Researcher: The target is a DUF306 domain-containing protein from Cellulomonas: MVDLGGTWRFETLGGADLPPQVRQAPWLTFDGDGQVYGLAGVNRVRGTWQLAGEDLTFGPVVSTLMAGPDEAMACERQVLDLLSQPLRARSDGERLDLAGGGEARATLVRDDRAADEPT

The starting antibody Fv, with heavy (HC) and light (LC) chains each numbered sequentially, is: VH: QVQLVQSGAEVKKPGSSVKVSCKASGGFFDRAALGWVRQAPGQGLEWVGSVFPFFDSPNYARKFQGRVTITADKSSNIAYMELTSLRFEDTAVYYCARQNFYLYDPREKVTDDDEYVWGQGTTVTVSS VL: QSALTQPPSASGSPGQSVTISCTGTYNSSKSIDAISWYQQHAGKVPKLMIFEVNMRQSGVPDRFSGSKSGNTASLTVSGLQAEDEADYYCSSLDLSKMDLVFGGGTKLTVL

Predicted structure:
């Protein structure tokens, strides 16, 4: 059984590393009340999640609609695409692999220090 | 563009209630969060609460919990804030404001060049 | 949730830079708050200037900038102009509860 609880920082999207111009990596927090929220790129996102075995599904997602740098907006579109479809989730507790239809996929790392400010 | 038009000024006695309305025109009412913020004379901004009409999900500042009810009528595009057990310190201008927080739909082109849109404000005066 | 503390006033002469601080209780390991800055001219409704600490809203001049260090966010207005005289509020949003908090406001005077 996959344990998604906690905060995860995106490492790859669509099989590629994040562009170096993206100063704050996207991240998601899965909480125990079935809420998922985080930073998709420029914008903050919130929704619900359910997990059955490895099958991860999302309810309706809300997002802010601010404009930002092109590289961050591109990452955001990929994150939102992942949240718009069923995913297979696999984790060893420290790394999380998400796979959807087509080229929709991501790798994430557990990040107990997911902060909003740059370092 | 989105406009928020609020109901008129109210003069109320302590212990009574007030219900302020906020009618949205333009844009999708049920797919955006709507907040209520007040400003007492000469004072700063204070969040009262909000509602996301799609989820029928109100949320209230702790200070107002138990005295405030925020609702939204999706059929008329009108939101309401009701404050009960009024006190002199509730005298303020009450604003509704569209928060830039929207239901995401990947199949629908959503462009929102509008900034955070605010209603014109409703003055509520509590006096004996 | 968090209280946001701002100085009650700030001032500068035309052409100078002024920085307004916003200090709160931020947890660097768990912070999910987005810091925004609003401008309010007398008798007007507030206007969003900065979001996500340092992102300018469309139409906001680049002489307005934001930053954050530790538990303090800052709004800097460079090249100060008469029309910058207004009240400035910081705010934060807690996505887990959708709670919004405003700072007490700073009255900026252009001398």
């Amino acid at each position: 059984m996959v344990d998604l609880g906690g905060t995860w920082r995106f490492e790859t999207l669509g099989g590629a590393d994040l562009p170096p111009q993206v100063r704050q990596a996207p991240w998601l927090t899965f909480d125990g009340d079935g809420q998922v929220y985080g930073l998709a790129g420029v914008n903050r996102v919130r929704g619900t999640w359910q997990l059955a075995g490895e099958d991860l599904t999302f309810g309706p997602v809300v997002s802010t609609l601010m404009a930002g740098p092109d590289e961050a907006m591109a990452c955001e579109r990929q994150v939102l695409d992942l949240l718009s479809q069923p995913l297979r989730a696999r984790s060893d507790g420290e790394r999380l692999d998400l796979a959807g239809g087509g080229e929709a996929r991501a790798t994430l790392v557990r990040d107990d220090r997911a902060a909003d400010e740059p370092t | 563009q989105v406009q928020l038009v609020q109901s008129g000024a109210e003069v109320k006695k302590p212990g009574s209630s007030v219900k302020v309305s906020c009618k949205a025109s333009g844009g999708f009412f049920d797919r955006a969060a709507l907040g209520w913020v007040r400003q007492a004379p000469g004072q700063g901004l204070e969040w009262v609460g909000s509602v996301f009409p799609f989820f029928d999900s109100p949320n209230y500042a702790r200070k107002f919990q138990g005295r405030v009810t925020i609702t939204a009528d999706k059929s008329s595009n009108i939101a309401y804030m009701e404050l009960t057990s009024l006190r002199f310190e509730d005298t303020a201008v009450y604003y509704c404001a569209r928060q830039n927080f929207y239901l995401y739909d990947p199949r629908e082109k959503v462009t929102d060049d509008d900034e955070y849109v605010w209603g014109q404000g409703t003055t509520v005066t509590v006096s004996s | 949730q968090s209280a946001l503390t701002q100085p009650p006033s700030a001032s500068g002469s035309p052409g100078q830079s002024v920085t307004i601080s916003c200090t709160g209780t931020y947890n660097s390991s768990k912070s999910i708050d987005a810091i925004s800055w609003y401008q309010q001219h007398a008798g007007k409704v507030p206007k969003l200037m900065i979001f996500e600490v340092n992102m300018r809203q469309s139409g906001v001049p680049d002489r307005f900038s934001g930053s954050k260090s530790g538990n303090t966010a800052s709004l800097t207005v460079s090249g100060l102009q008469a029309e910058d005289e207004a009240d400035y509020y910081c705010s934060s949003l807690d996505l887990s509860k959708m709670d919004l908090v405003f700072g007490g406001g700073t009255k900026l005077t252009v001398l």

Modeller: All structures and changes in binding here are predictions, not measurements.

Researcher: What happens to binding with HC Phe55Tyr, HC Asn100Asp and LC Met55Leu?

Modeller: It likely drops sharply. Originally, HC Phe55 rests on target Pro60 and Val62, HC Asn100 hydrogen-bonds to the target's Leu65 backbone, and LC Met55 touches target Pro69. The variant has no reliable pose, so the cause is unclear.

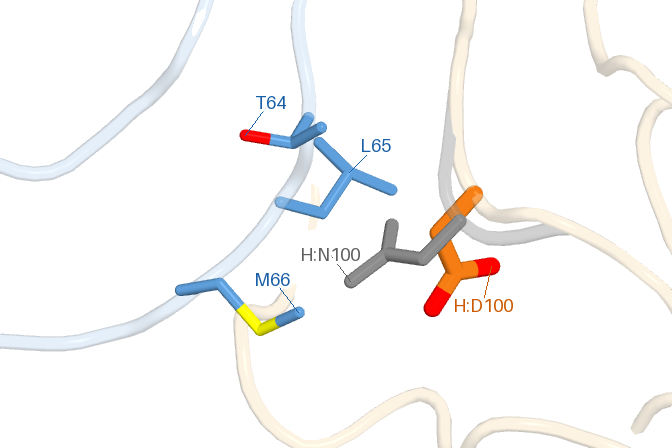
HC Asn100Asp near target Thr64, Leu65 and Met66, with the old side chain gray, the new orange and the target blue. The close-ups each come from a single predicted structure, whose polar contacts are dashed; the text goes by what most predictions agree on, which may be fewer bonds.

Researcher: Tell me whether HC Phe101Leu, LC Ser31Lys and LC Met55Gln gain or lose affinity.

Modeller: They gain predicted affinity, making this the running best. The pose shifts: HC Leu101 keeps target Val62 and Ser63 but releases Thr64, while LC Gln55 moves from target Pro69 to Met66, joined by LC Glu52. LC Lys31 makes no lasting contact. The mutations' contributions can't be separated.

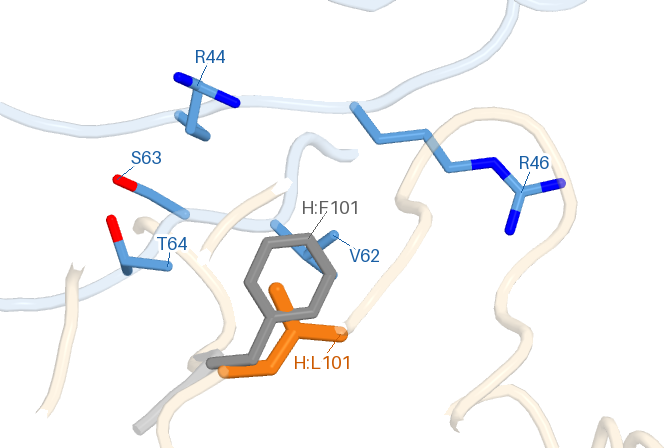
HC Phe101Leu with target Val62, Ser63 and Thr64.

Researcher: Do HC Phe55Trp, HC Val110Asn and LC Phe51Val favour binding or disfavour it?

Modeller: They disfavour it in the model. HC Trp55 retains target Pro60 and Val62, and LC Val51 still meets target Met66, but polar HC Asn110 loses valine's contact with target Leu65. Poorer hydrophobic cover may be responsible.

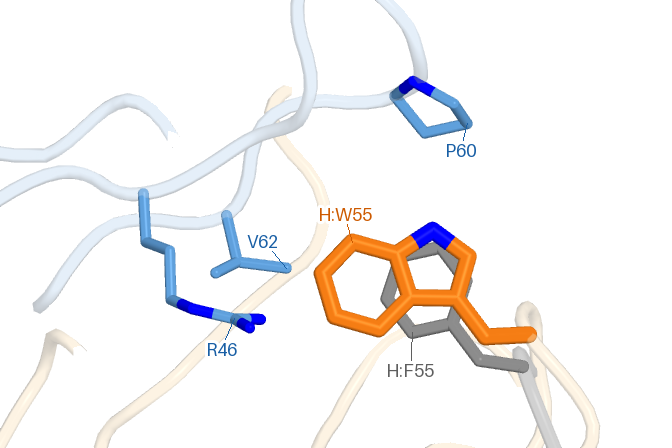
HC Phe55Trp with target Pro60 and Val62.

Researcher: Relative to the running best, would HC Phe55Leu, HC Leu103Met and LC Leu95Gln raise or lower binding?

Modeller: Lower it greatly, most likely, and no dependable pose emerges. LC Leu95, in CDR-L3, lies against target Arg44 and makes a backbone hydrogen bond with Arg46. Glutamine may fit poorly there, though both HC mutations also alter the interface, near target Pro60 and Val62.

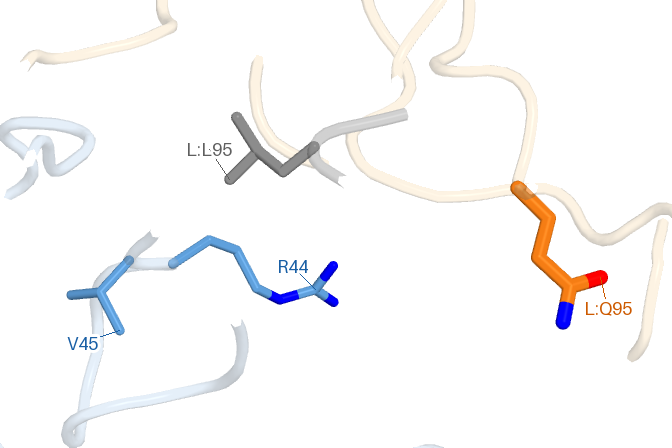
LC Leu95Gln beside target Arg44 and Val45, with the variant laid onto the earlier pose.

Researcher: What happens with HC Phe52Ile, HC Phe54Leu and HC Leu103Val?

Modeller: Binding likely goes down. The smaller CDR-H2 residues, HC Ile52 and Leu54, still reach target Val62 and Pro60 respectively, and HC position 103 remains peripheral. However, the pose shifts and HC Asn100 loses its hydrogen bond to target Leu65. The rings may help seat the antibody.

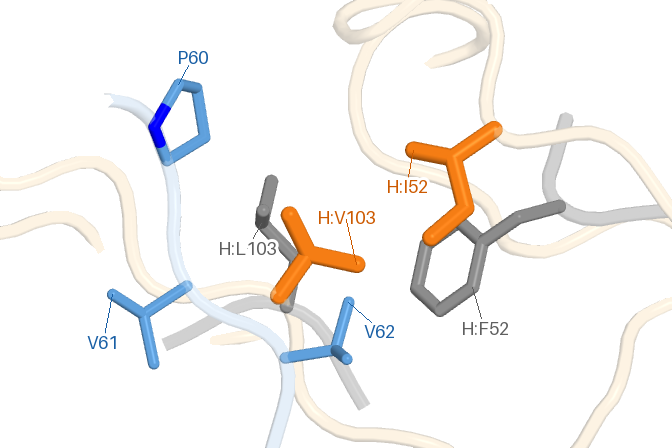
HC Leu103Val and HC Phe52Ile with target Pro60, Val61 and Val62.

Researcher: Does the design with LC Val53Asp and LC Ser96Pro gain or lose affinity?

Modeller: It is predicted to gain, and becomes the running best. LC Pro96 keeps serine's contact with target Tyr37 and adds a backbone hydrogen bond to Arg46, which LC Leu95 now also leans on. Proline may brace CDR-L3. LC Asp53 replaces a non-contacting valine and approaches like-charged target Glu117, hardly an obvious help.

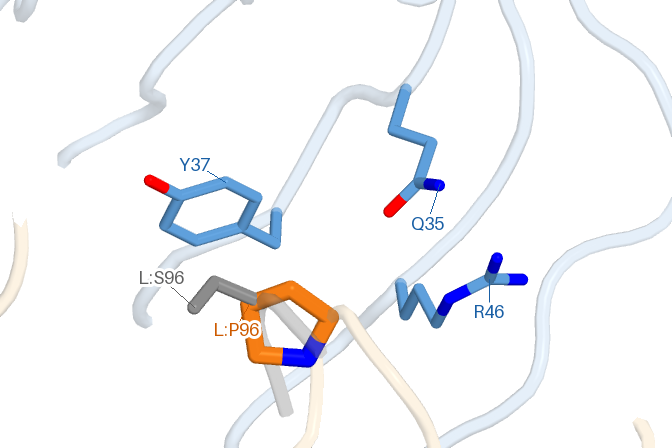
LC Ser96Pro with target Gln35, Tyr37 and Arg46.

Researcher: Does HC Leu103Pro favour binding or disfavour it?

Modeller: It strongly disfavours predicted binding, leaving no credible pose. The leucine only grazes target Pro60, Val61 and Val62, but its CDR-H3 neighbours, HC Tyr102 and Tyr104, pair backbone to backbone with target Ser63 and Val61. Proline restricts the backbone and lacks an amide hydrogen, so it plausibly disrupts this pairing.

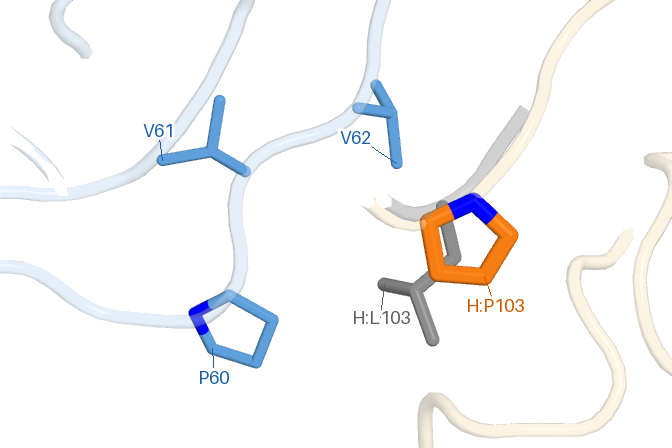
HC Leu103Pro with target Pro60, Val61 and Val62.

Researcher: Would HC Asn100Arg be expected to raise or lower binding?

Modeller: Raise it, most likely, so it joins the running best. Arginine preserves the hydrogen bond to the target's Leu65 backbone but gives up asparagine's packing against Thr64 and Leu65. Other contacts also lapse, so the interface doesn't explain the gain.

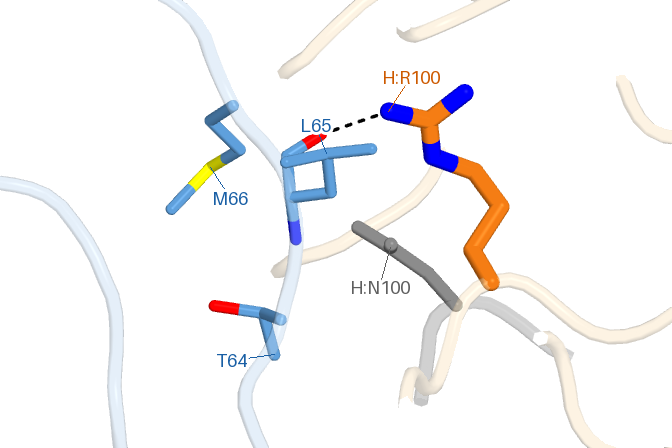
HC Asn100Arg with target Thr64, Leu65 and Met66.

Researcher: What happens to binding with HC Tyr102Gln, HC Leu103Phe and HC Tyr104Leu?

Modeller: It likely falls steeply, and the pose becomes uncertain. Besides pairing through their backbones, HC Tyr102 covers target Leu65, and HC Tyr104 covers target Val61 and Leu80. Losing both rings could unseat the loop, although the bulkier residue between them may contribute.

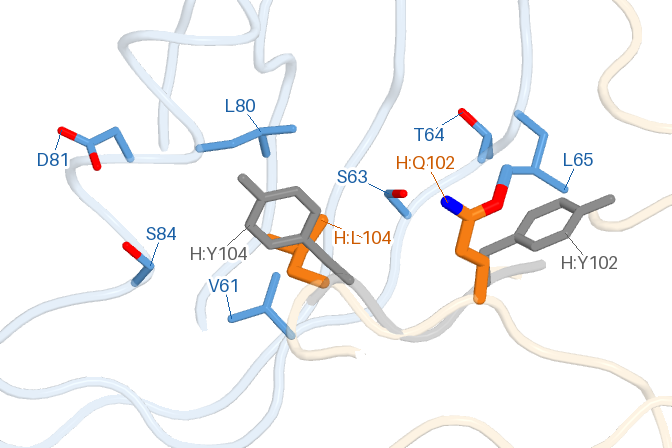
HC Tyr102Gln and HC Tyr104Leu with target Val61, Ser63, Leu65 and Leu80.

Researcher: Tell me whether HC Leu103Ile, HC Asp112Asn and LC Pro96Ala gain or lose affinity.

Modeller: They lose much predicted affinity. HC Ile103 stays marginal, HC position 112 switches from target Leu65 to Met66, and LC Ala96 keeps proline's contacts with target Tyr37 and Arg46. These small differences don't account for the loss.

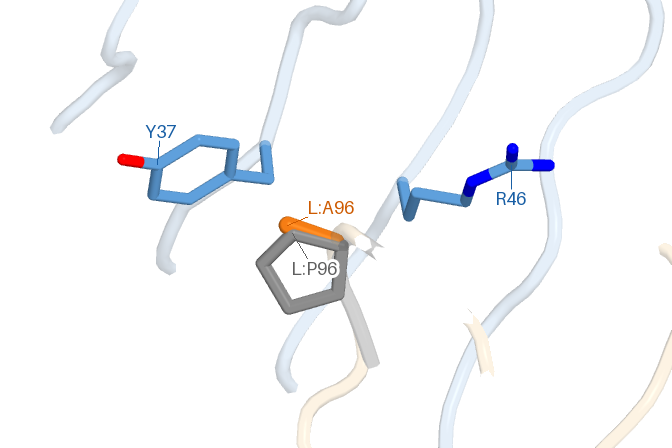
LC Pro96Ala with target Tyr37 and Arg46.

Researcher: Do HC Leu103Val, HC Thr111Pro and LC Asp94Asn favour binding or disfavour it?

Modeller: They favour it in the prediction, and all carry forward. HC Pro111 settles against target Leu65, which threonine only brushes. HC Val103 remains peripheral, and LC position 94 stays out of steady contact. HC Phe54, Phe55 and Leu101 also gain contacts with target Pro60, Val62 and Thr64 respectively, so closer packing may explain the improvement.

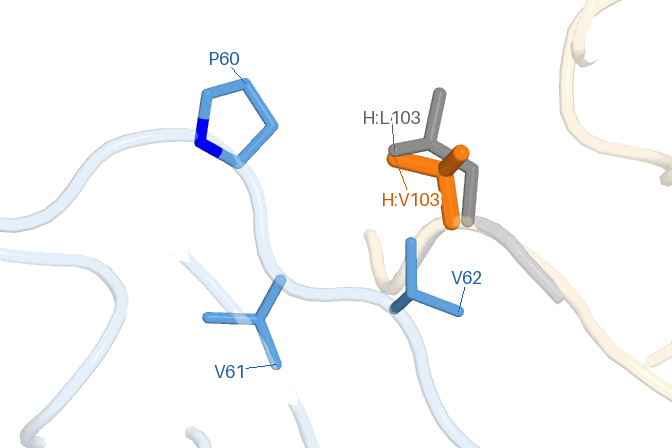
HC Leu103Val with target Pro60, Val61 and Val62.

Researcher: Relative to the running best, would HC Phe52Leu, HC Tyr102Phe and LC Met98Asp raise or lower binding?

Modeller: Lower it, most likely. HC Leu52 still touches target Val62, while HC Phe102 keeps the backbone bond to target Ser63 but no longer packs there. LC Asp98 adds a salt bridge to methionine's partner, target Arg46, yet LC Pro96 loses its bond to that arginine. The new charge pair apparently cannot compensate.

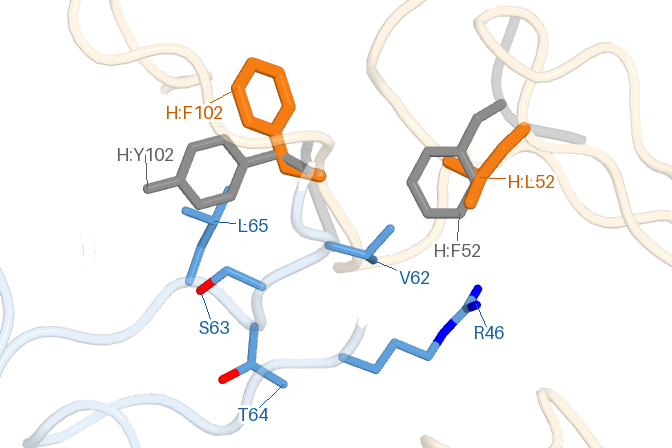
HC Tyr102Phe and HC Phe52Leu with target Val62, Ser63 and Leu65.

Researcher: What happens to binding in the HC Phe55Leu variant?

Modeller: It likely stays put, and the running best stands. Leucine holds target Pro60 but loses Val62, and LC Ile32 leaves target Tyr37. The ring seems dispensable here, perhaps because HC Phe52 and Leu101 also cover target Val62.

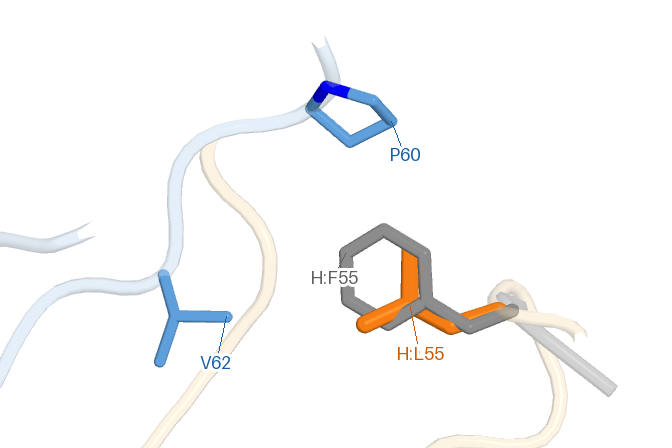
HC Phe55Leu with target Pro60 and Val62.

Researcher: Do HC Arg100Ser, HC Leu101Tyr and HC Tyr116Val gain or lose affinity?

Modeller: They lose heavily in the model. HC Ser100 bonds to target Leu65 backbone to backbone, HC Tyr101 trades target Val62 for Ser63, and HC Val116 loses tyrosine's hold on target Leu65. The pose shifts, pulling LC Glu52 and Gln55 off target Met66. New contacts with target Ser84 and Trp27 seem a poor exchange.

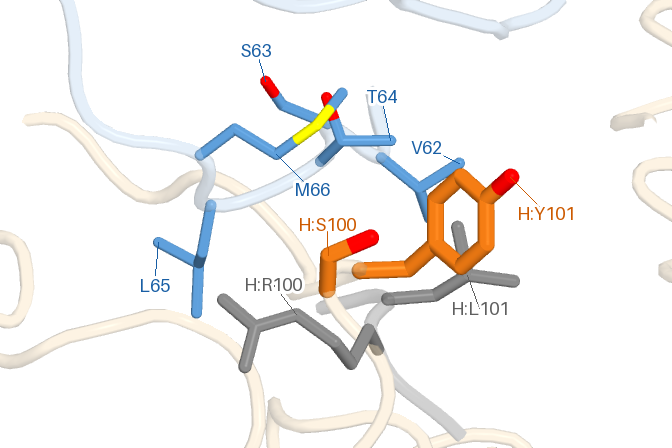
HC Leu101Tyr and HC Arg100Ser with target Val62, Ser63, Leu65 and Met66.

Researcher: Do HC Phe55Leu, HC Tyr102Thr and LC Leu95Glu favour binding or disfavour it?

Modeller: They are predicted to disfavour it strongly. HC Phe55Leu is neutral alone, which points to the others. HC Thr102 keeps its backbone bond but stops packing against target Ser63. LC Glu95 forms a salt bridge with target Arg44 as LC Glu52 loses its own, and gives up leucine's contacts with target Val45 and Arg46.

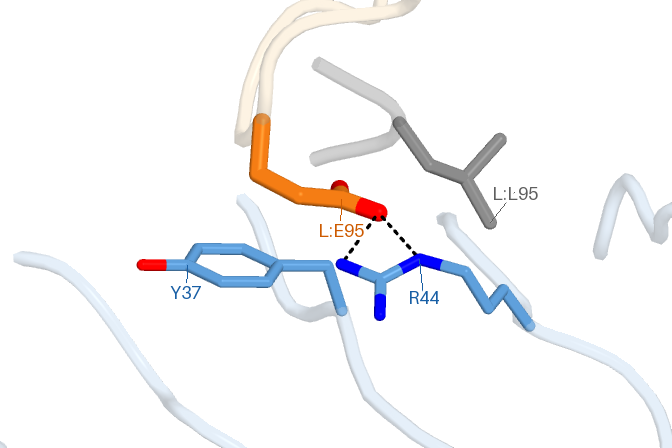
LC Leu95Glu beside target Tyr37 and Arg44, with the old binder laid onto the new pose.

Researcher: Which design is best overall?

Modeller: The one combining HC Asn100Arg, Phe101Leu, Leu103Val and Thr111Pro with LC Ser31Lys, Val53Asp, Met55Gln, Asp94Asn and Ser96Pro. Its predicted binding far exceeds the starting design's, and its interface is confidently modelled.

Its sequence is: VH: QVQLVQSGAEVKKPGSSVKVSCKASGGFFDRAALGWVRQAPGQGLEWVGSVFPFFDSPNYARKFQGRVTITADKSSNIAYMELTSLRFEDTAVYYCARQRLYVYDPREKVPDDDEYVWGQGTTVTVSS VL: QSALTQPPSASGSPGQSVTISCTGTYNSSKKIDAISWYQQHAGKVPKLMIFEDNQRQSGVPDRFSGSKSGNTASLTVSGLQAEDEADYYCSSLNLPKMDLVFGGGTKLTVL

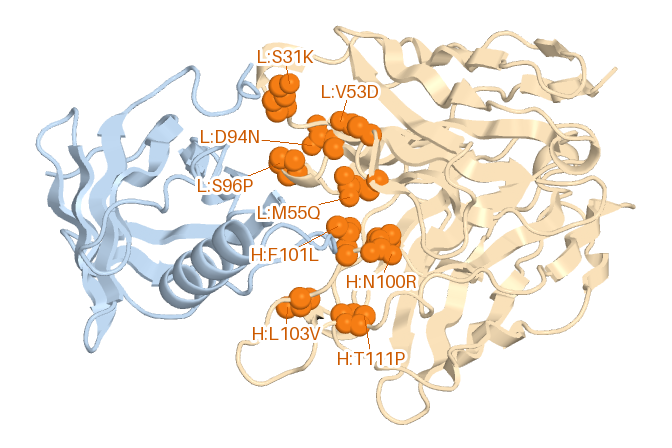
The final complex, target pale blue and binder pale orange, with side chains that differ from the start as orange spheres.

Researcher: What does this target want from a binder?

Modeller: The predictions favour backbone pairing and hydrophobic cover along the target's loop from Pro60 to Met66. HC Tyr102 and Tyr104 supply the pairing, and HC Arg100 bonds to target Leu65. HC Phe52, Phe54, Leu101, Pro111 and Tyr116 supply cover, with LC Phe51 on target Met66. HC position 55 accepts phenylalanine or leucine.

At target Tyr37, Arg44 and Arg46, they favour nonpolar LC Leu95, Pro96 and Met98, with LC Glu52 providing the salt bridge. They argue against proline at HC position 103 and, less firmly because mutations come in groups, against replacing the paired tyrosines or putting acids in CDR-L3 beside the target's arginines.